# Design review: a nanobody against a YceI-like protein

The target was a lipid/polyisoprenoid-binding YceI-like domain-containing protein from Bacteroidota.

Target sequence: MKKLLFSLLALAPISLFAQSNNWKLDNSHASVKFTVSHLAISEVEGKFKTFEGDFVATKPDFTDAQINFSVDVNSVDTDSEGRDKHLKGDDFFATDKYPKMTFKSTSFKKVNGKEYALEGNLTIRDVTKKVKFKVTGGSSIKDPWGNNRAGFKATTTIDRTQFNVSGGRPAVGADVEIVLNLEFVQAKA

Starting nanobody, numbered sequentially rather than by an antibody scheme: EVQLVESGGRLVRTGGSLRLSCAASGFVFDVYNMGWFRQAPGKEREVVAAIGATGSKTWHADFVKGRFTISRDNAKNTVYLQMNSLKPEDTAVYYCAAKDGWSRVFDFDYWGQGTQVTVSS

Co-folded model of the target and the binder:
């Protein structure tokens, strides 16, 4: 009598690795900069020192990202104390009334092999407008501390007078070029 | 894929008017500076007009000043060239071009295929 040995194939449980959907800004590798013309012959550059940001995304290409960004307008730095004080006044940011600028995304789409379109609602002072950013980057790496890290560059140009940031016209131009260089770290599950 | 598609070029008599359109897709139109260029047979391509990303700044070449007007509609991803008081010298292929507003490089990044404008005597 031949004994039939039945080999039980042990099915290893399929473990779905829990990916955190939360990505947090690394403020030490982030900048929020702007540029505006002066007298049509030169440019004034500035930055905001204090800001925060995060996004939630489930896709590896980030195309479902929900992005929130906030800038403390009192942190403006143009390398001129007098100019910075003036920028906080009623003709510009009116920081006593409106201490923060905010952005909430509504869409993040890849538009070609190089760039994404980031669309959202930008609030400056009491005015909210839909704006679009060009975003490049989005490749993630494993950093030396074992975290997933992604870098982005976001650029746009806005007309500041549409946000009632109207001071210094016509000597100071209406168009403001905005550049964000950002690194985000994926939170661990 | 990036596309700039010009339209509106046709045959018109001296003193006539045309409006050229350029429909843009495949890039973040709102952050690009836009321009119109032209090239007549046997001549170098030359800039006709340019417009900043927000539409608040425009520039027109002296040879079209007062006759041509560049404009844009960011909601429609479209740039326009209104061409009035046309002359035989305006006969050319007209090209739409886009330049990243952040870039300090003066070469335009994207170009259309062109639309022919012919102005008869």
């Amino acid at each position: 009598m031949k004994k039939l040995l039945f080999s039980l194939l042990a099915l290893a449980p399929i473990s779905l690795f829990a990916q955190s959907n939360n990505w947090k800004l690394d403020n030490s590798h982030a900048s929020v900069k702007f540029t505006v013309s002066h007298l049509a012959i030169s440019e004034v550059e500035g930055k905001f020192k204090t800001f925060e940001g995060d996004f939630v995304a489930t896709k590896p290409d980030f195309t479902d990202a929900q992005i929130n960004f906030s800038v403390d307008v009192n942190s403006v730095d143009t390398d001129s104390e007098g100019r910075d004080k003036h920028l906080k006044g009623d003709d510009f940011f009116a920081t006593d009334k409106y201490p923060k600028m905010t952005f909430k995304s509504t869409s993040f789409k890849k538009v070609n092999g190089k760039e994404y379109a980031l669309e959202g609602n930008l609030t400056i002072r009491d005015v909210t407008k839909k704006v679009k950013f060009k975003v490049t980057g989005g490749s993630s790496i494993k950093d030396p501390w074992g975290n997933n890290r992604a870098g982005f560059k976001a650029t746009t140009t806005i007309d500041r007078t549409q946000f009632n940031v109207s001071g210094g016209r016509p000597a100071v131009g209406a168009d403001v070029e905005i550049v964000l260089n950002l690194e985000f770290v994926q939170a661990k599950a | 894929e990036v596309q700039l598609v010009e339209s509106g070029g046709r045959l018109v008599r001296t003193g006539g008017s045309l409006r050229l359109s350029c429909a843009a897709s495949g890039f973040v139109f709102d952050v690009y500076n836009m321009g119109w260029f032209r090239q007549a047979p046997g001549k170098e391509r030359e800039v006709v007009a340019a417009i900043g990303a927000t539409g608040s700044k425009t520039w027109h070449a002296d040879f079209v000043k007062g006759r041509f007007t560049i404009s844009r509609d960011n909601a429609k991803n479209t740039v326009y060239l209104q061409m009035n008081s046309l002359k035989p010298e305006d006969t050319a292929v007209y090209y739409c071009a886009a330049k990243d507003g952040w870039s300090r490089v003066f070469d335009f990044d994207y170009w259309g295929q062109g639309t022919q404008v012919t102005v008869s005597s």

All structures and binding outcomes described here were predicted by computation, not measured in a laboratory.

1. The first design changed threonine 54 to serine in the nanobody's CDR2 loop. Thr54 had rested against target Thr157, Ile158 and Asp175, hydrogen bonding to the aspartate. The takeaway was that predicted binding deteriorated, so the starting nanobody remained the template for further edits. No reliable binding pose emerged. Serine keeps the hydroxyl but lacks the methyl group, suggesting that threonine's branched shape mattered.

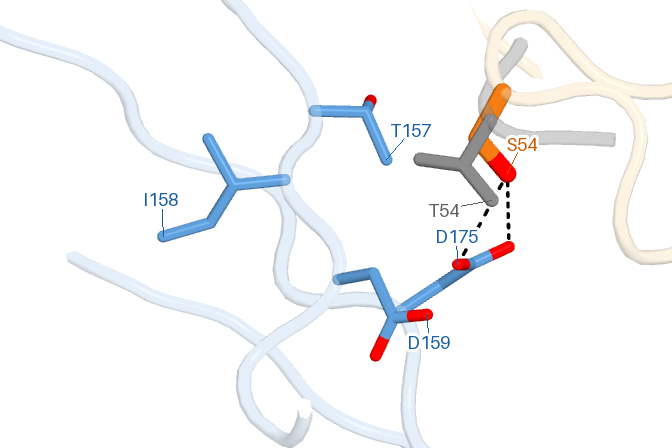
Threonine 54 to serine, with the old side chain gray, the new one orange, and target Thr157, Ile158, Asp159 and Asp175 blue. The close-ups each come from a single predicted structure, whose polar contacts are dashed; the text follows the consensus of the predictions, so the two can differ.

2. In CDR1, the edit was aspartate 30 to arginine. Asp30 had lain against target Lys132 and formed a salt bridge with it. For this variant, predicted affinity fell far below the template's, and the edit was dropped. The complex could not be modelled confidently, but reversing the charge probably turned attraction to the lysine into repulsion.

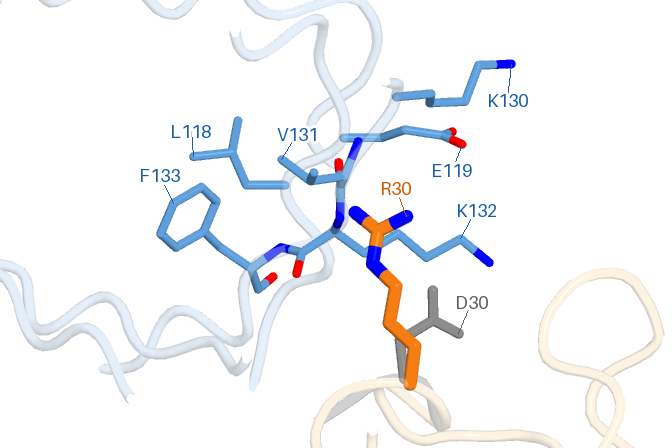
Aspartate 30 to arginine, overlaid on the template's pose near target Glu119, Lys130 and Lys132.

3. This design changed tryptophan 102 to leucine in CDR3, where the large indole had contacted target Thr155, Glu177 and Val179. The prediction for this edit was favorable, and the design became the template. Leu102 kept the contacts with Thr155 and Glu177 but no longer reached Val179. A smaller hydrophobic group may have fitted these strands more easily, though the contacts alone did not explain the gain.

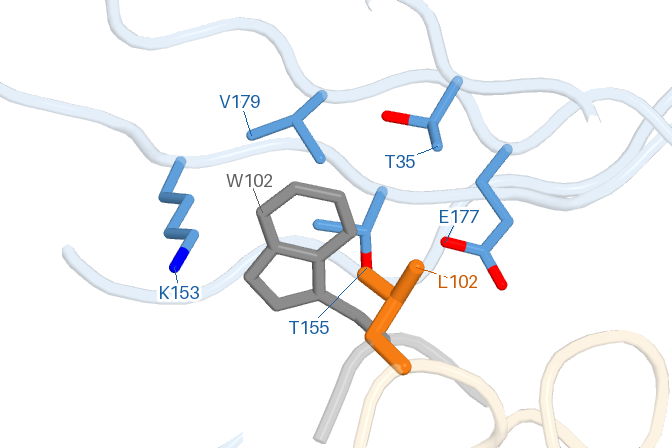
Tryptophan 102 to leucine beside target Thr155, Glu177 and Val179.

4. Two edits came together: tyrosine 32 to asparagine in CDR1 and arginine 104 to phenylalanine in CDR3. Tyr32 had hydrogen bonded to target Glu115 and Lys134, while Arg104 formed salt bridges with target Glu43 and Glu177. Taken as a whole, the variant was expected to bind far less tightly than the template and was set aside. Its placement was uncertain. Asparagine's shorter reach, the lost positive charge, or both could have been responsible.

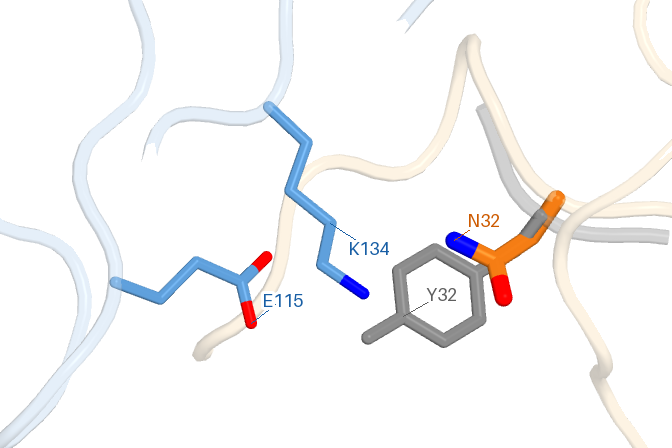
Tyrosine 32 to asparagine, with target Glu115 and Lys134.

5. The edits were valine 28 to lysine in CDR1 and aspartate 100 to glutamate in CDR3. Val28 had nestled among target Glu115, Ala117 and Lys134, with a backbone hydrogen bond to Glu115, and Asp100 had formed a salt bridge with Lys134. The model indicated a greatly weakened interface, so the template stood. New contacts could not be assigned. Lys28 may have been repelled by the target lysine, or the longer Glu100 may have misaligned the salt bridge.

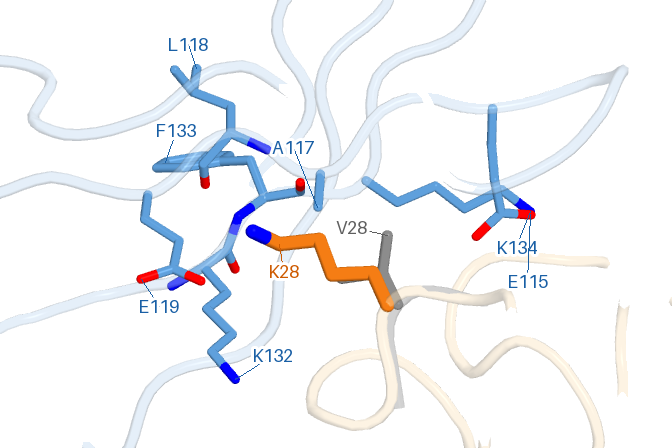
Valine 28 to lysine, superimposed on the template's pose near target Glu115, Ala117 and Lys134.

6. Within CDR1, this design changed glycine 26 to glutamine and valine 31 to histidine. Gly26 had made a backbone hydrogen bond to target Asn112, and Val31 had leaned on target Lys134 and Thr156. The upshot was a steep deterioration in predicted binding, and neither edit was kept. No dependable pose was found. Replacing glycine may have restricted the backbone, while histidine may have been too bulky for the valine's space.

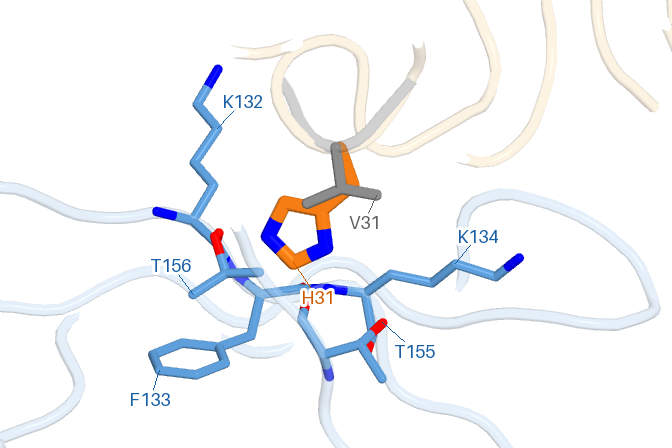
Valine 31 to histidine, placed on the template's pose beside target Lys134 and Thr156.

7. The single edit was valine 28 to glutamate, at the position contacting target Glu115, Ala117 and Lys134. Relative to the template, computed affinity fell sharply, and the edit was discarded. The bound arrangement was unresolved. Both charges had now appeared here in much poorer designs, although only glutamate was tested alone. The site probably suited a compact nonpolar group that could lie against alanine and the carbon stems of the charged side chains.

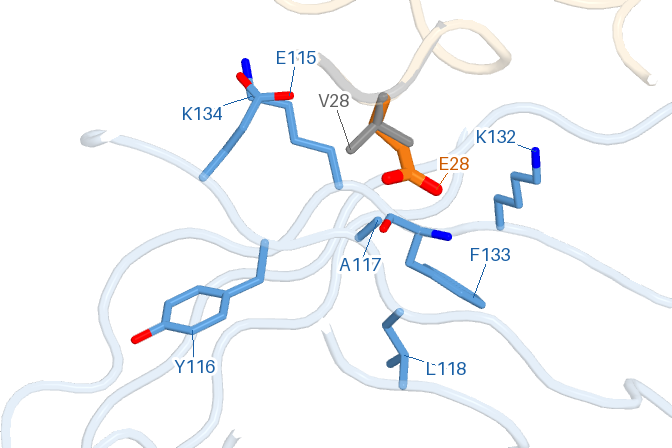
Valine 28 to glutamate, overlaid on the template's pose among target Glu115, Ala117 and Lys134.

8. This design combined tyrosine 32 to histidine with arginine 104 to tyrosine. Tyr32 had linked target Glu115 and Lys134, and Arg104 had paired with target Glu43 and Glu177. Against this target, the combination was predicted to be strongly unfavorable, leaving the template unchanged. It gave no trustworthy pose. Both replacements can hydrogen bond, but that apparently could not substitute for the original reach at 32, the charge at 104, or both.

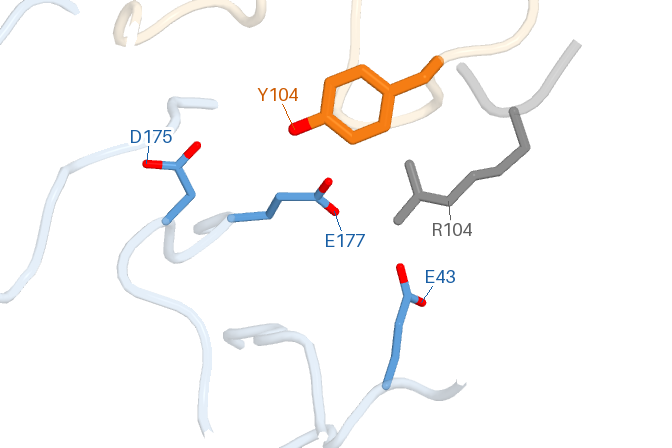
Arginine 104 to tyrosine, laid onto the template's pose near target Glu43, Asp175 and Glu177.

9. The edit was threonine 54 to aspartate, replacing the side chain that touched target Thr157 and Ile158 and hydrogen bonded to Asp175. Taken alone, it was expected to make binding much looser, and it was not retained. The model could not place the nanobody with confidence. A likely cause was the new negative charge directly beside the target's aspartate.

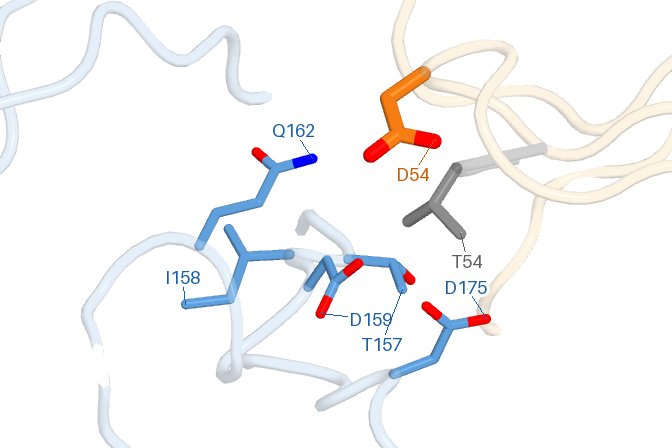
Threonine 54 to aspartate near target Thr157, Ile158, Asp159 and Asp175.

10. Threonine 54 to aspartate was then paired with arginine 104 to histidine. The old residues had supplied a hydrogen bond to target Asp175 and salt bridges to target Glu43 and Glu177, respectively. According to the model, the pair severely weakened the interface, and the template stayed. No credible pose resulted. Asp54 had been damaging by itself, so any added cost from the shorter, mostly neutral histidine could not be separated out.

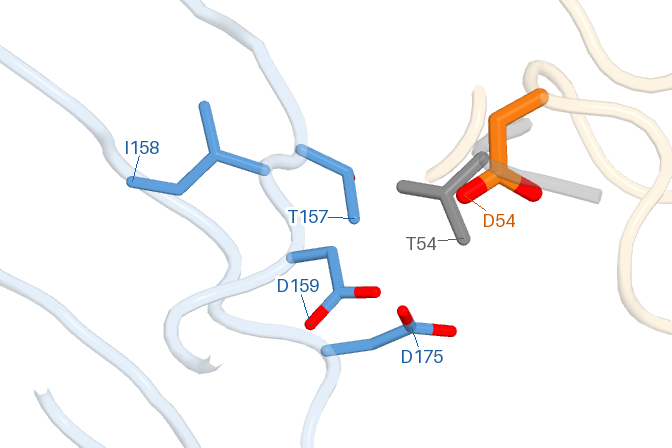
Threonine 54 to aspartate in the paired design, with target Thr157, Asp159 and Asp175.

11. This design changed threonine 54 to valine, again at the contact with target Thr157, Ile158 and Asp175. The takeaway was that predicted binding held about steady, and the template kept threonine. Val54 touched the same residues without the hydrogen bond, while nanobody Tyr32 gained packing against target Lys134. Since valine shares threonine's branched shape and serine does not, shape seemed more important here than the hydroxyl.

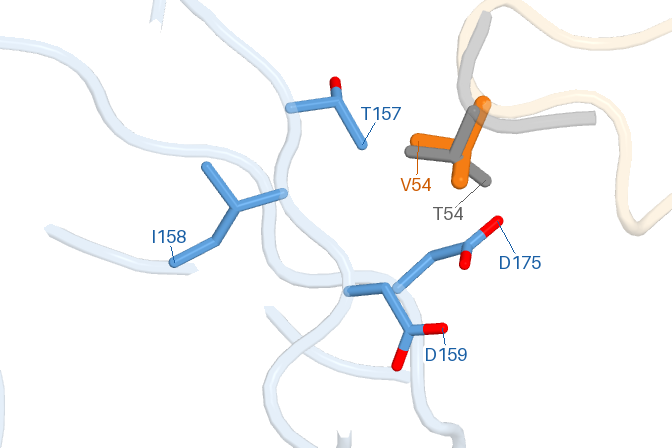
Threonine 54 to valine beside target Thr157, Ile158 and Asp175.

12. The edits were valine 28 to isoleucine and aspartate 30 to serine. Val28 had sat against target Glu115, Ala117 and Lys134, and Asp30 had paired with target Lys132. For this variant, modelled affinity dropped far below the template's, and both edits were left behind. Its contacts remained uncertain. Losing the salt bridge would fit the result of design 2, but isoleucine's extra carbon could also have crowded the site.

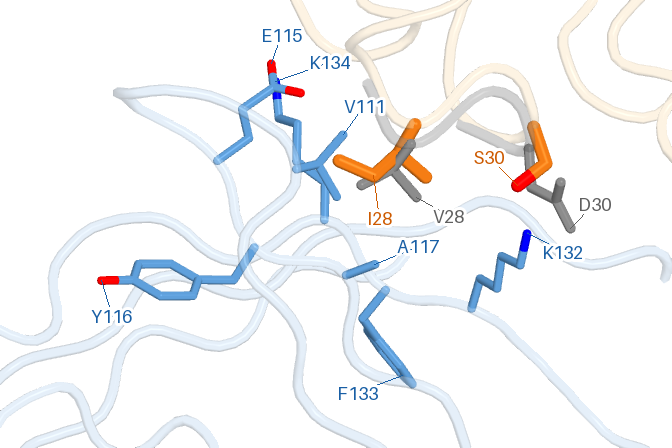
Valine 28 to isoleucine and aspartate 30 to serine, with target Glu115, Ala117, Lys132 and Lys134.

13. This design changed phenylalanine 27 to histidine in CDR1 and alanine 53 to threonine in CDR2. Phe27 had only grazed target Val111, Asn112 and Glu115, and Ala53 had just reached target Thr157. The computed effect was highly unfavorable, and the template was retained. No clear pose emerged, and such faint original contacts did not explain the loss. One possibility was that Phe27 supported the shape of its own loop.

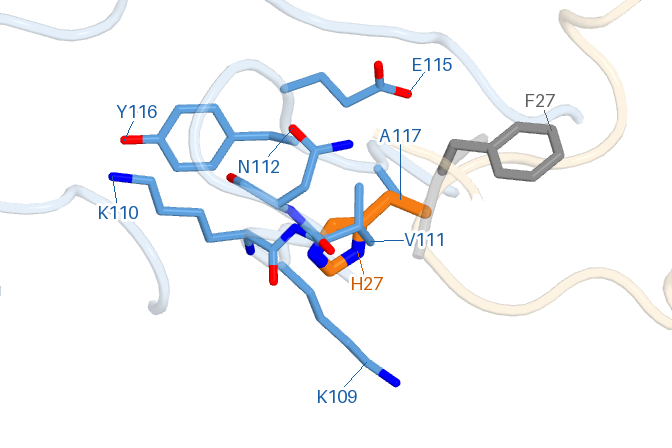
Phenylalanine 27 to histidine, superimposed on the template's pose near target Val111, Asn112 and Glu115.

14. Tyrosine 32 to serine came with serine 56 to proline in CDR2. Tyr32 had hydrogen bonded to target Glu115 and Lys134, and Ser56 to target Asp175. Taken together, the edits were expected to loosen binding greatly and were not carried forward. The modelled arrangement was unreliable. Serine was probably too short to replace tyrosine, and proline has neither a hydroxyl nor a backbone NH to offer the aspartate.

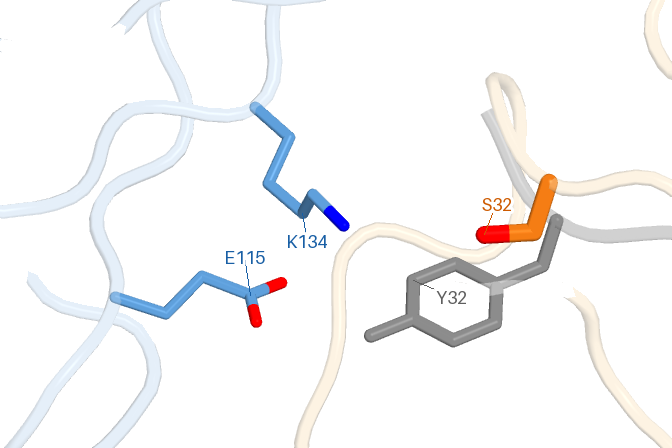
Tyrosine 32 to serine beside target Glu115 and Lys134.

15. Adjacent CDR2 edits changed serine 56 to asparagine and lysine 57 to arginine. Ser56 had hydrogen bonded to target Asp175, while Lys57 only brushed target Ser37 and Asp175. The model indicated a stronger interface, and this design, which also carried Leu102, became the template. Asn56 hydrogen bonded to target Asp159 as well as Asp175, whereas Arg57 remained peripheral. The amide's reach to both aspartates was a plausible explanation, although neither edit was tested alone.

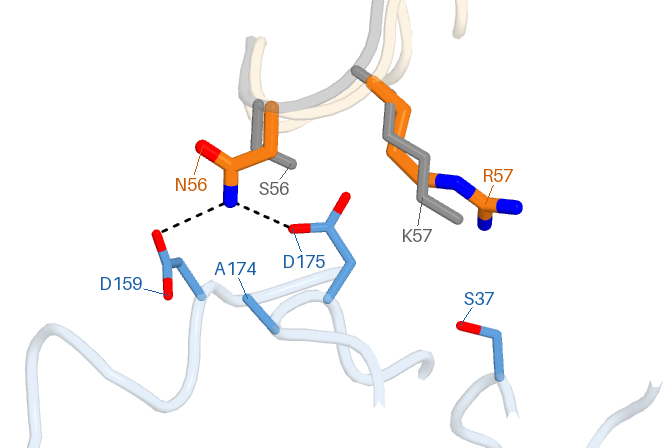
Serine 56 to asparagine and lysine 57 to arginine, with target Ser37, Asp159 and Asp175.

16. This design combined phenylalanine 27 to tyrosine with threonine 54 to valine. Phe27 had lightly touched target Val111, Asn112 and Glu115, while Thr54 engaged target Thr157, Ile158 and Asp175. The upshot was that predicted binding deteriorated severely, so the template stood. Tyr27 kept the same faint contacts, Val54 lost contact with Asp175, and nanobody Tyr32 lost its hydrogen bond to target Lys134. Valine had been tolerated earlier, so perhaps Tyr27 disturbed CDR1, or valine fitted less well alongside Asn56 and Arg57.

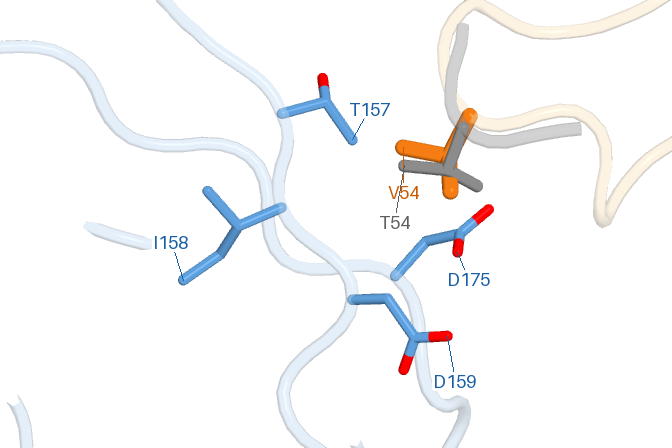
Threonine 54 to valine in the paired design, with target Thr157, Ile158 and Asp175.

17. The edits were asparagine 33 to serine in CDR1 and alanine 53 to proline in CDR2. Asn33 had made no consistent target contact, and Ala53 had only skimmed target Thr157. For this variant, predicted affinity rose above the template's, and both edits were kept. Pro53 now packed against Thr157, while Ser33 still lacked a lasting contact. Proline may have added surface and steadied the loop, but an indirect contribution from serine could not be excluded.

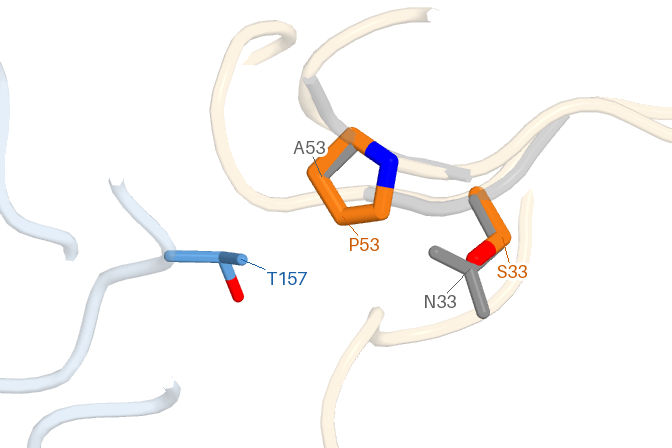
Alanine 53 to proline and asparagine 33 to serine, with target Thr157.

Design 17 was the best overall, carrying Ser33, Pro53, Asn56, Arg57 and Leu102. Its interface was modelled confidently, and its predicted binding was far better than the starting nanobody's.

Final sequence: EVQLVESGGRLVRTGGSLRLSCAASGFVFDVYSMGWFRQAPGKEREVVAAIGPTGNRTWHADFVKGRFTISRDNAKNTVYLQMNSLKPEDTAVYYCAAKDGLSRVFDFDYWGQGTQVTVSS

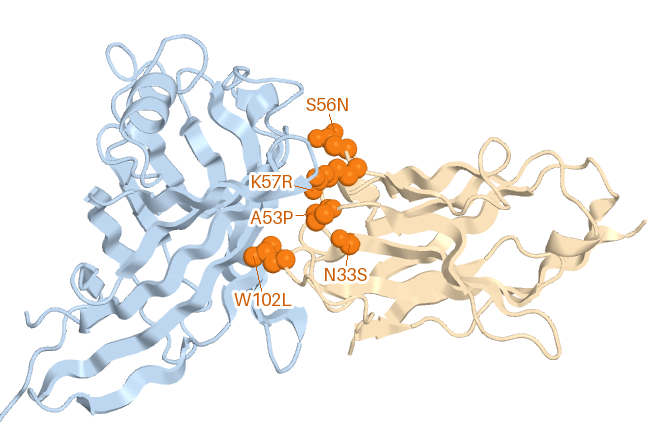
The whole final complex, with the target pale blue, the nanobody pale orange, and side chains that differ from the start as orange spheres.

The predictions favored a binder that met the target's exposed strands with matching charges and compact side chains. Around target Lys134, that meant small hydrophobic residues at nanobody positions 28 and 31, an aspartate at 100, and a tyrosine at 32 that also reached target Glu115. Nanobody Asp30 paired with target Lys132, nanobody Arg104 with target Glu43 and Glu177, and nanobody Gly26 made a backbone hydrogen bond to target Asn112. Several of these positions were edited only in pairs, so their individual importance remained an inference.

Near target Thr157, Asp159 and Asp175, the predictions favored a small, branched, uncharged residue at nanobody position 54, most safely threonine, flanked by Pro53 for packing and Asn56 for hydrogen bonding, each adopted with a partner edit. Leucine was preferred to tryptophan at 102. The clearest things to avoid in the nanobody were a negative charge at 28 or 54, a positive charge at 30, and loss of the branch at 54. Every design that replaced its Phe27, Tyr32 or Arg104 also had much weaker predicted binding, even though Phe27 scarcely met the target.